User: A tyrosine one step from the end of the chain marks this site on an MmpS family membrane protein from Mycobacteriales. The binder is a nanobody, numbered sequentially along its chain.

Target: MSAASETSAAAQPTGASVGTATMEVTGGSAPVTIRYRINGGPETTETSVTLPWSKDYTVYNEVPSSVSVTGGGEVTCTIMMGRSLVSYKTETNPTCEFAYYG

Starting nanobody: QVQLVETGGGLVQTGGSLRLSCKASGRTLSDYEIGWFRQAPGKERDFVAKILWAVGYTTYADSVKGRFTISRDNASNMVYLLMNNLKPEDTAVYYCAAMRQGRLVAYRASVYDYWGQGTQVTVSS

In silico complex, binder last:
Amino acid sequence: MSAASETSAAAQPTGASVGTATMEVTGGSAPVTIRYRINGGPETTETSVTLPWSKDYTVYNEVPSSVSVTGGGEVTCTIMMGRSLVSYKTETNPTCEFAYYG
Amino acid sequence: QVQLVETGGGLVQTGGSLRLSCKASGRTLSDYEIGWFRQAPGKERDFVAKILWAVGYTTYADSVKGRFTISRDNASNMVYLLMNNLKPEDTAVYYCAAMRQGRLVAYRASVYDYWGQGTQVTVSS
């Protein structure tokens, strides 16, 4: 049974990269469950995650990525692109989402 | 749903200062970025400054950096634009606008969902 190939089902964006971003989850009472989707690809679920957690990814124009957190009570998610803070939420079960529009 | 009302516009001499206020009302302002745009006669709406409500992170247009300061007050749901060292080219109708966070468009007015009615700023020579 091969679960490792799920990333191949996602459409790779076809345009030029516009930069890199980092999604991050901090705070709260670990462990948490993190679900994220990069560049329209498949949703990845990580359970029993200790915080802090982060993931870097390549940004393409008009292609969204997101991270959602459950558990842990009030937690913070953020997305940074370069030196710009583009999403920031502190709440129970937050979702941070970001798409760059050039 | 966000409603925005600007105040504080007026006539001011070159080199002067003015503070614009934007009263924001609605649920979960922490989900939004609030910004200021301006529109001179015959021109497009141009980005001035924005603030990410949740944490107070600010971004400025190059033409106003060092002269203008955007801030917000959680207790009163106000966004302010302090404009120092004003120049005739700052003359415009200034608009307060809001968009949900996470839709970074460097400086495009078209992605802002909510707008105030505007306040006139006139800088005389």
């Amino acid at each position: 049974m091969s679960a490792a190939s799920e990333t191949s089902a996602a459409a790779q964006p076809t345009g030029a990269s516009v930069g890199t971003a980092t999604m991050e989850v901090t705070g709260g009472s670990a462990p948490v469950t993190i679900r994220y989707r990069i560049n329209g690809g498949p949703e990845t679920t990580e359970t029993s995650v200790t915080l802090p957690w982060s993931k870097d990814y390549t940004v393409y124009n008009e292609v969204p990525s997101s991270v959602s957190v459950t558990g842990g009570g009030e937690v913070t998610c953020t997305i940074m692109m370069g030196r710009s803070l583009v999403s920031y939420k502190t709440e129970t079960n937050p979702t941070c989402e970001f798409a760059y529009y050039g | 749903q966000v409603q925005l009302v600007e105040t504080g516009g007026g006539l001011v001499q070159t080199g002067g200062s003015l503070r614009l206020s934007c009263k924001a009302s609605g649920r979960t302002l922490s989900d939004y970025e609030i910004g200021w745009f301006r529109q001179a006669p015959g021109k497009e709406r141009d980005f001035v400054a924005k603030i990410l409500w949740a944490v107070g992170y600010t971004t400025y247009a190059d033409s106003v950096k060092g002269r203008f300061t955007i801030s917000r007050d959680n207790a009163s749901n106000m966004v302010y634009l302090l404009m120092n060292n004003l120049k005739p080219e700052d003359t415009a109708v200034y608009y307060c606008a809001a968009m949900r966070q996470g839709r970074l468009v460097a400086y495009r007015a078209s992605v802002y969902d909510y707008w105030g009615q505007g306040t006139q700023v006139t800088v005389s020579s």

How do they meet?

Reply: All structures and effects here are computed, and none is measured. The nanobody's CDR3 runs along the target's last strand to that tyrosine, Tyr101, while CDR2 covers target Leu85 and Tyr88. Each design mutates the best one so far, the template.

User: Binder Leu52 in CDR2 touches target Leu85, and binder Val105 in CDR3 touches target Tyr101. Does L52M+V105P raise, lower or preserve predicted binding?

Reply: It raises it greatly and becomes the template. Met52 adds target Val86, Pro105 adds target Tyr100, and binder Arg108 gains a hydrogen bond to target Tyr101's backbone. Longer reach and a stiffer loop may both contribute.

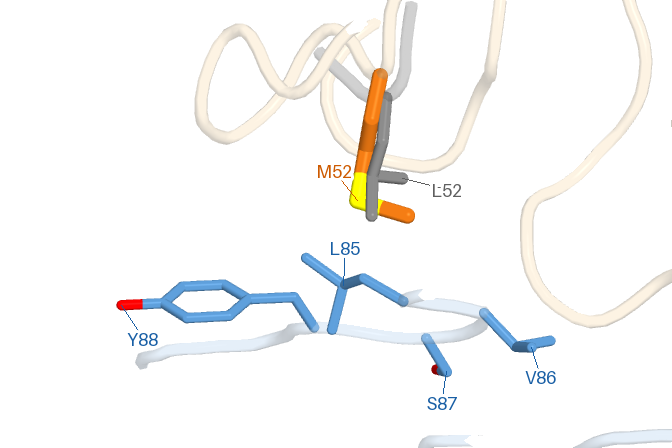
L52M beside target Leu85 and Val86, with the old side chain gray, the new one orange and target residues blue. Here and below, any dashes link polar atoms that lie close in one sampled model; the text follows the consensus of the predictions, so the two can differ.

User: Binder Tyr57 in CDR2 touches target Leu85 and bonds to Arg83's backbone. Binder Gly102 in CDR3 makes backbone hydrogen bonds with target Val86 and Ala99. With Y57D+G102R, is binding predicted to drop?

Reply: Yes, steeply. No reliable pose emerges, and either mutation could be responsible.

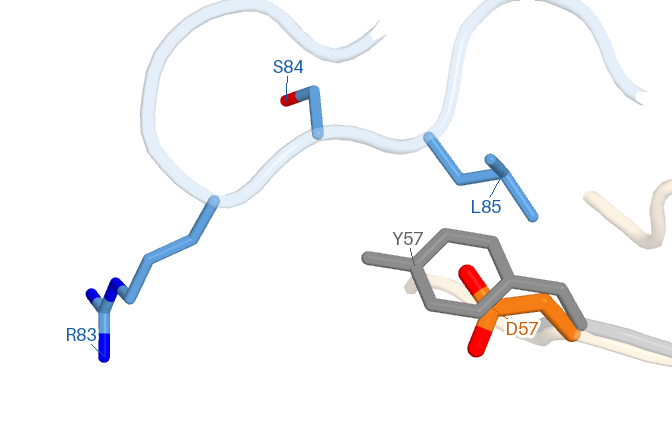
Y57D, overlaid on the earlier pose, near target Arg83 and Leu85.

User: Binder Ala54 in CDR2 only grazes target Tyr88. Is A54Y an improvement or a regression?

Reply: A predicted regression. The ring meets target Tyr88 and Thr90, and binder Arg108 touches target Gly102, but binder Asp31 loses its salt bridge to target Lys89. That loss may outweigh the added contact.

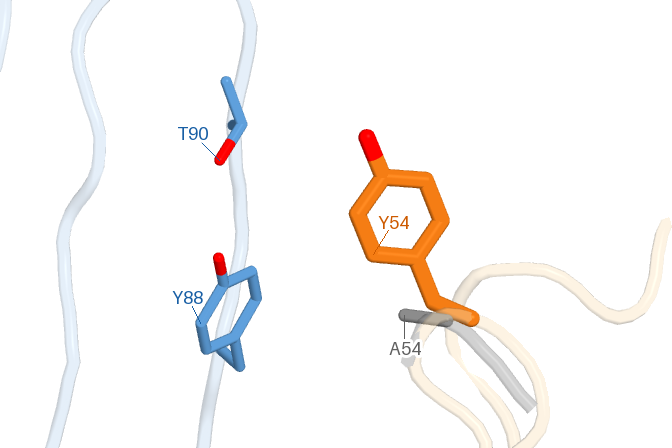
A54Y with target Tyr88 and Thr90.

User: Binder Met52 touches target Leu85 and Val86. Which way does affinity move with M52L?

Reply: Downward, in the prediction. Leucine reaches only Leu85, and binder Arg108 loses its bond to target Tyr101. Methionine therefore contributes in its own right, probably through its longer, flexible chain.

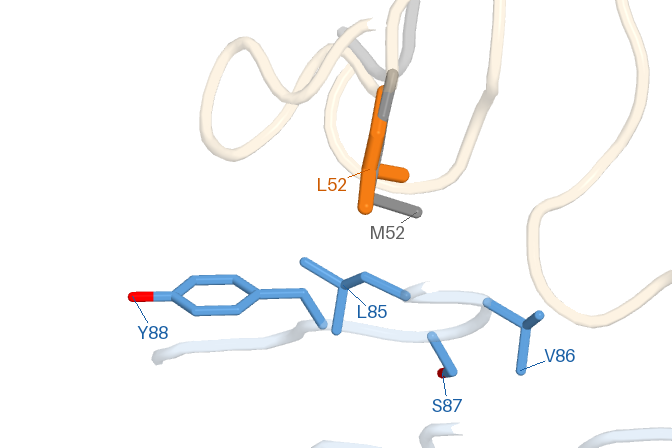
M52L beside target Leu85 and Val86.

User: Binder Val55 in CDR2 rests against target Tyr88, and binder Arg103 in CDR3 against target Tyr101. Is V55T+R103T a gain-of-binding design?

Reply: No, a large loss is predicted. Both threonines keep those partners, but binder Tyr57 leaves target Leu85 and binder Val111 leaves target Tyr101. Small polar groups may cover the rings poorly, though neither mutation is isolated.

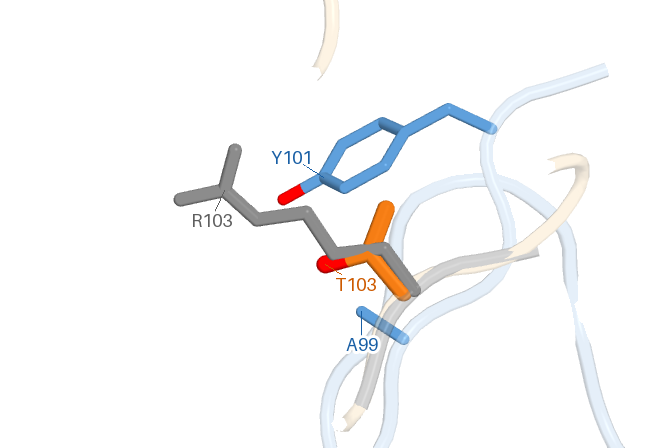
R103T near target Ala99 and Tyr101.

User: Binder Ala54 skims target Tyr88. Binder Leu104 in CDR3 nestles among target Met81, Val86, Phe98 and Tyr100, pairing its backbone with Ala99 and Tyr101. What is the direction of any change with A54P+L104N?

Reply: Sharply downward for predicted binding, with no dependable pose. A polar amide probably suits that hydrophobic patch badly, but the proline could also distort CDR2.

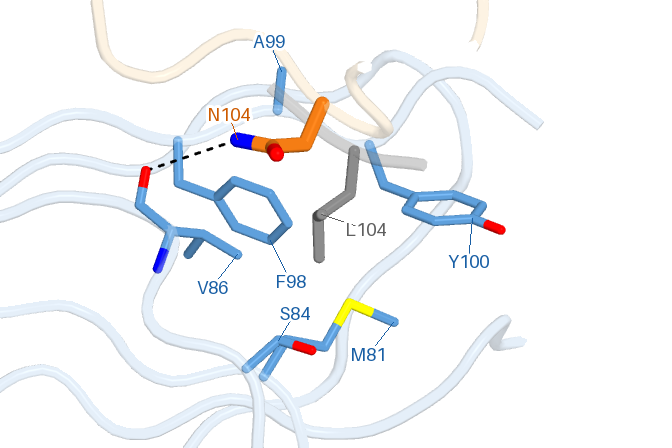
L104N among target Met81, Val86, Phe98 and Tyr100.

User: Binder Arg108 in CDR3 hydrogen-bonds to the backbone of target Tyr101 and Gly102. Does R108G raise, lower or preserve binding?

Reply: It is predicted to lower it greatly. Glycine makes no lasting contact, so a hold on the target's tail is gone, and the loop may also slacken.

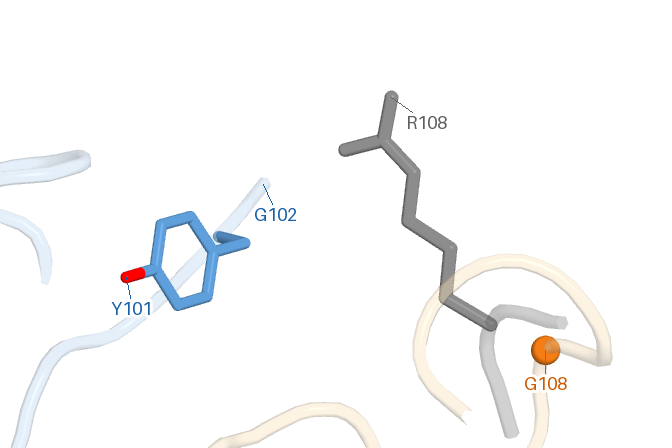
R108G near target Tyr101 and Gly102.

User: Binder Leu104 fills the hydrophobic patch, and binder Pro105 touches target Tyr100 and Tyr101. Given L104F+P105L, is binding expected to drop?

Reply: Yes, heavily. Phe104 picks up target Ser84 but loses Met81 and both backbone bonds. Leu105 keeps only Tyr100, and binder Arg108 releases target Tyr101. The combined bulk may pry the backbones apart.

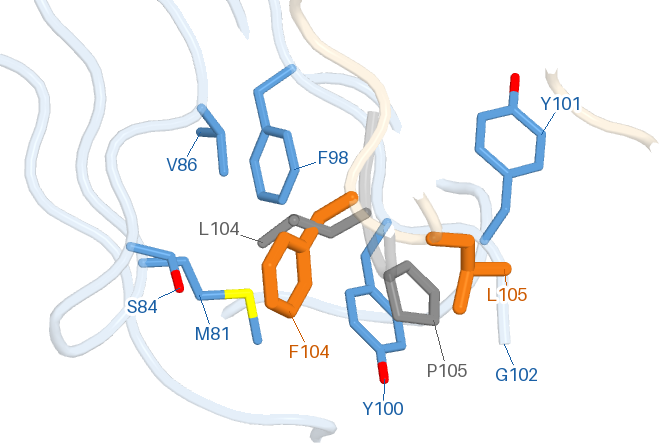
L104F+P105L near target Val86, Phe98, Tyr100 and Tyr101.

User: Binder Gly102 pairs with the backbones of target Val86 and Ala99. Is G102F an improvement or a regression?

Reply: A severe predicted regression, with no trustworthy pose. Backbones this close probably leave no room for a ring.

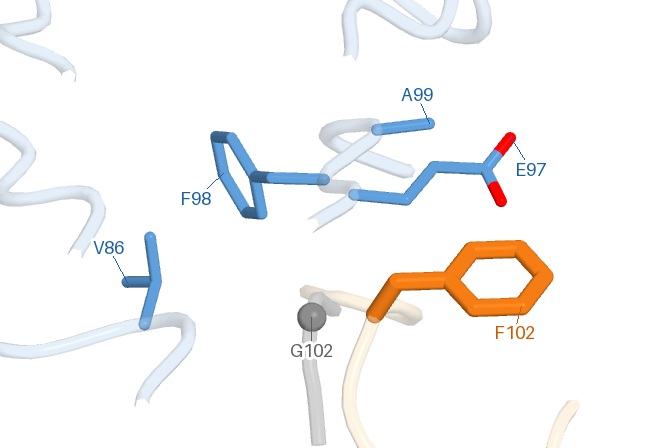
G102F near target Val86, Phe98 and Ala99.

User: At that same glycine, where does affinity go with G102R alone?

Reply: Far downward in the prediction, again without a settled pose. A flexible, charged chain fares like the ring, suggesting a lack of space. This alone could explain the Y57D+G102R result, leaving Y57D's effect unknown.

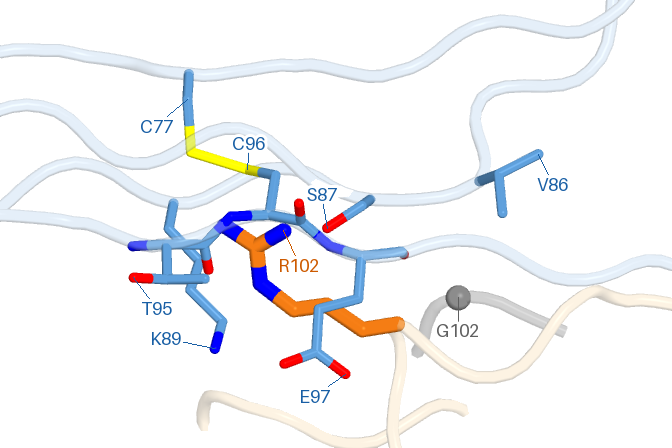
G102R, overlaid on the earlier pose, near target Val86, Ser87 and Glu97.

User: Binder Pro105 lies against target Tyr100 and Tyr101. Does P105I count as a gain of binding?

Reply: No, the modelled loss is large. Isoleucine touches target Met81, Val86, Phe98 and Tyr100, but binder Leu104 loses its bond to target Ala99, and binder Arg108 its bond to Tyr101. The loop seems to shift, giving up hydrogen bonds for hydrophobic contact.

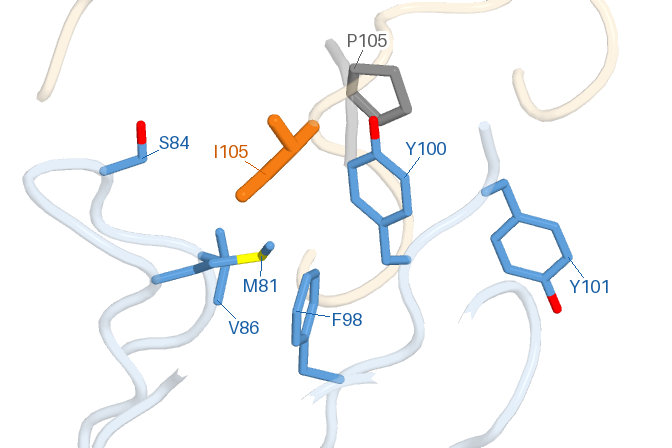
P105I among target Met81, Val86, Phe98 and Tyr100.

User: Binder Gln101 in CDR3 hydrogen-bonds to target Ser87 and the Tyr88 backbone, and touches Lys89. In which direction, if any, does Q101S shift binding?

Reply: Predicted binding deteriorates markedly. Serine merely brushes target Val86, and is apparently too short to make those bonds.

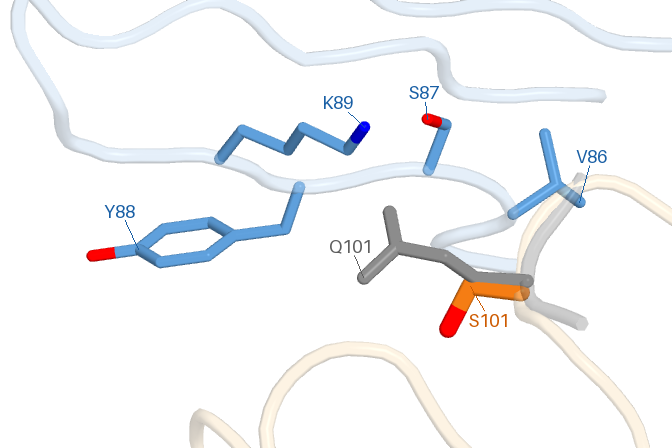
Q101S beside target Val86, Ser87, Tyr88 and Lys89.

User: Back at binder Pro105, against the target's two final tyrosines, does P105F raise, lower or preserve binding?

Reply: It lowers predicted binding greatly. The ring meets target Val86 and Tyr100, binder Leu104 leaves target Met81, and both Leu104 and Arg108 lose their bonds to target Tyr101. Proline probably holds a loop shape that larger residues disturb.

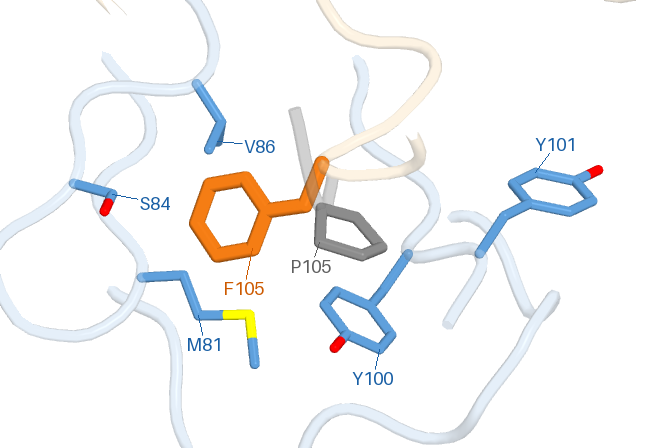
P105F near target Val86, Tyr100 and Tyr101.

User: Binder Arg103 and Pro105 both touch target Tyr101. Suppose R103M+P105L is introduced. Is binding predicted to drop?

Reply: Yes, drastically, and the pose is uncertain. This fits the other proline replacements, so Met103's share cannot be judged.

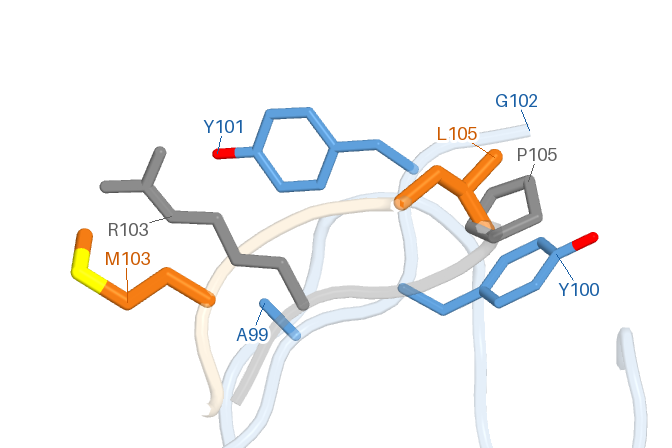
R103M+P105L near target Tyr100 and Tyr101.

User: Binder Leu104 spans target Met81, Val86, Phe98 and Tyr100. Does L104T improve on the template or regress?

Reply: It is predicted to regress. Threonine keeps Val86, Phe98 and the backbone bond to target Tyr101, but loses Met81, Tyr100 and the Ala99 bond. It is probably too small and polar for the patch.

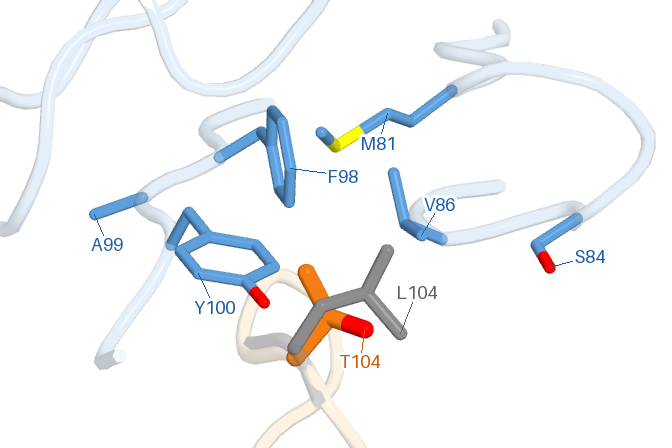
L104T among target Met81, Val86, Phe98 and Tyr100.

User: Binder Ala106 in CDR3 has no consistent target contact. Which way does affinity move with A106V?

Reply: Upward in the prediction, making this the template. Valine has no consistent contact either, so the interface doesn't explain the gain.

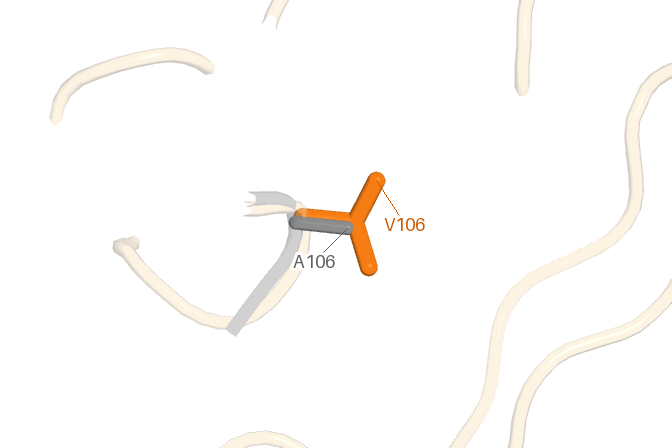
A106V, with no target residue close enough to draw.

User: Binder Val111 in CDR3 touches target Tyr101. Is V111I a gain-of-binding design?

Reply: Yes, a gain is predicted, and it becomes the template. Isoleucine meets the same tyrosine, and its extra carbon may fit the ring more snugly.

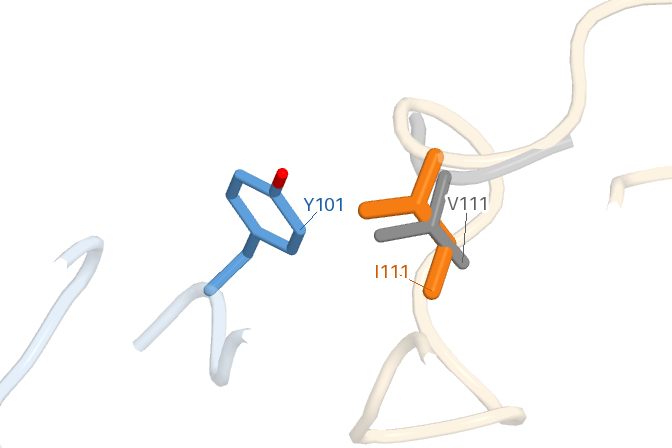
V111I against target Tyr101.

User: Binder Gln101 still bonds to target Ser87 and Tyr88. What direction does binding take with Q101N?

Reply: Downward: predicted binding weakens. Asparagine only grazes target Val86 and Tyr88. Binder Asp31 is no longer near the like-charged target Glu91, but that relief seems insufficient. As with serine, reach appears to be the problem.

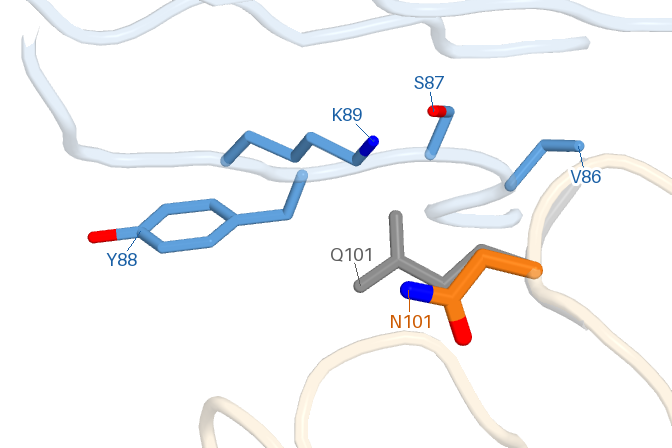
Q101N beside target Val86, Ser87 and Tyr88.

User: Which design is best overall?

Reply: L52M+V105P+A106V+V111I, which is predicted to bind far better than the start, with a confidently modelled interface.

Final nanobody: QVQLVETGGGLVQTGGSLRLSCKASGRTLSDYEIGWFRQAPGKERDFVAKIMWAVGYTTYADSVKGRFTISRDNASNMVYLLMNNLKPEDTAVYYCAAMRQGRLPVYRASIYDYWGQGTQVTVSS

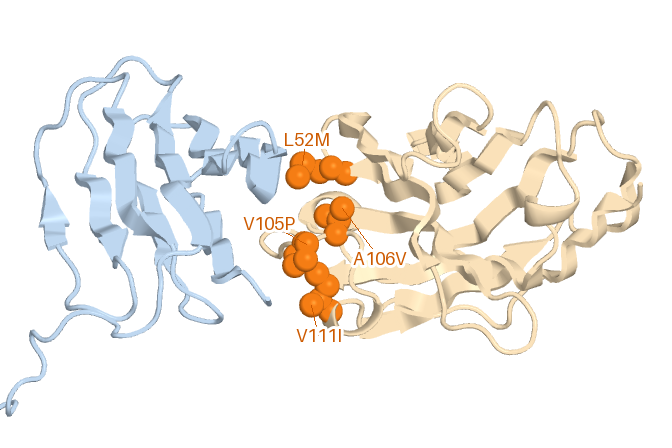
The final complex, target pale blue and binder pale orange, with side chains changed from the start as orange spheres.

User: What does this target want from a binder?

Reply: The predictions favor a CDR3 that pairs closely with the target's backbone. Binder position 102 needs glycine between target Val86 and Ala99, and position 101 needs glutamine's reach to Ser87 and Tyr88. Binder Leu104 fills the patch of target Met81, Val86, Phe98 and Tyr100, with Pro105 probably setting the loop's shape. Binder Arg108 holds the target's tail, while Arg103 and Ile111 flank target Tyr101. Valine is preferred to alanine at binder 106, for unclear reasons.

In CDR2, the predictions favor methionine at 52 over target Leu85 and Val86. Binder Val55 and Tyr57 add contact, though neither is varied alone. Avoid bulk at binder 102 and 105, shorter side chains at 101, 104 and 108, and a large ring at 54, which costs the salt bridge between binder Asp31 and target Lys89.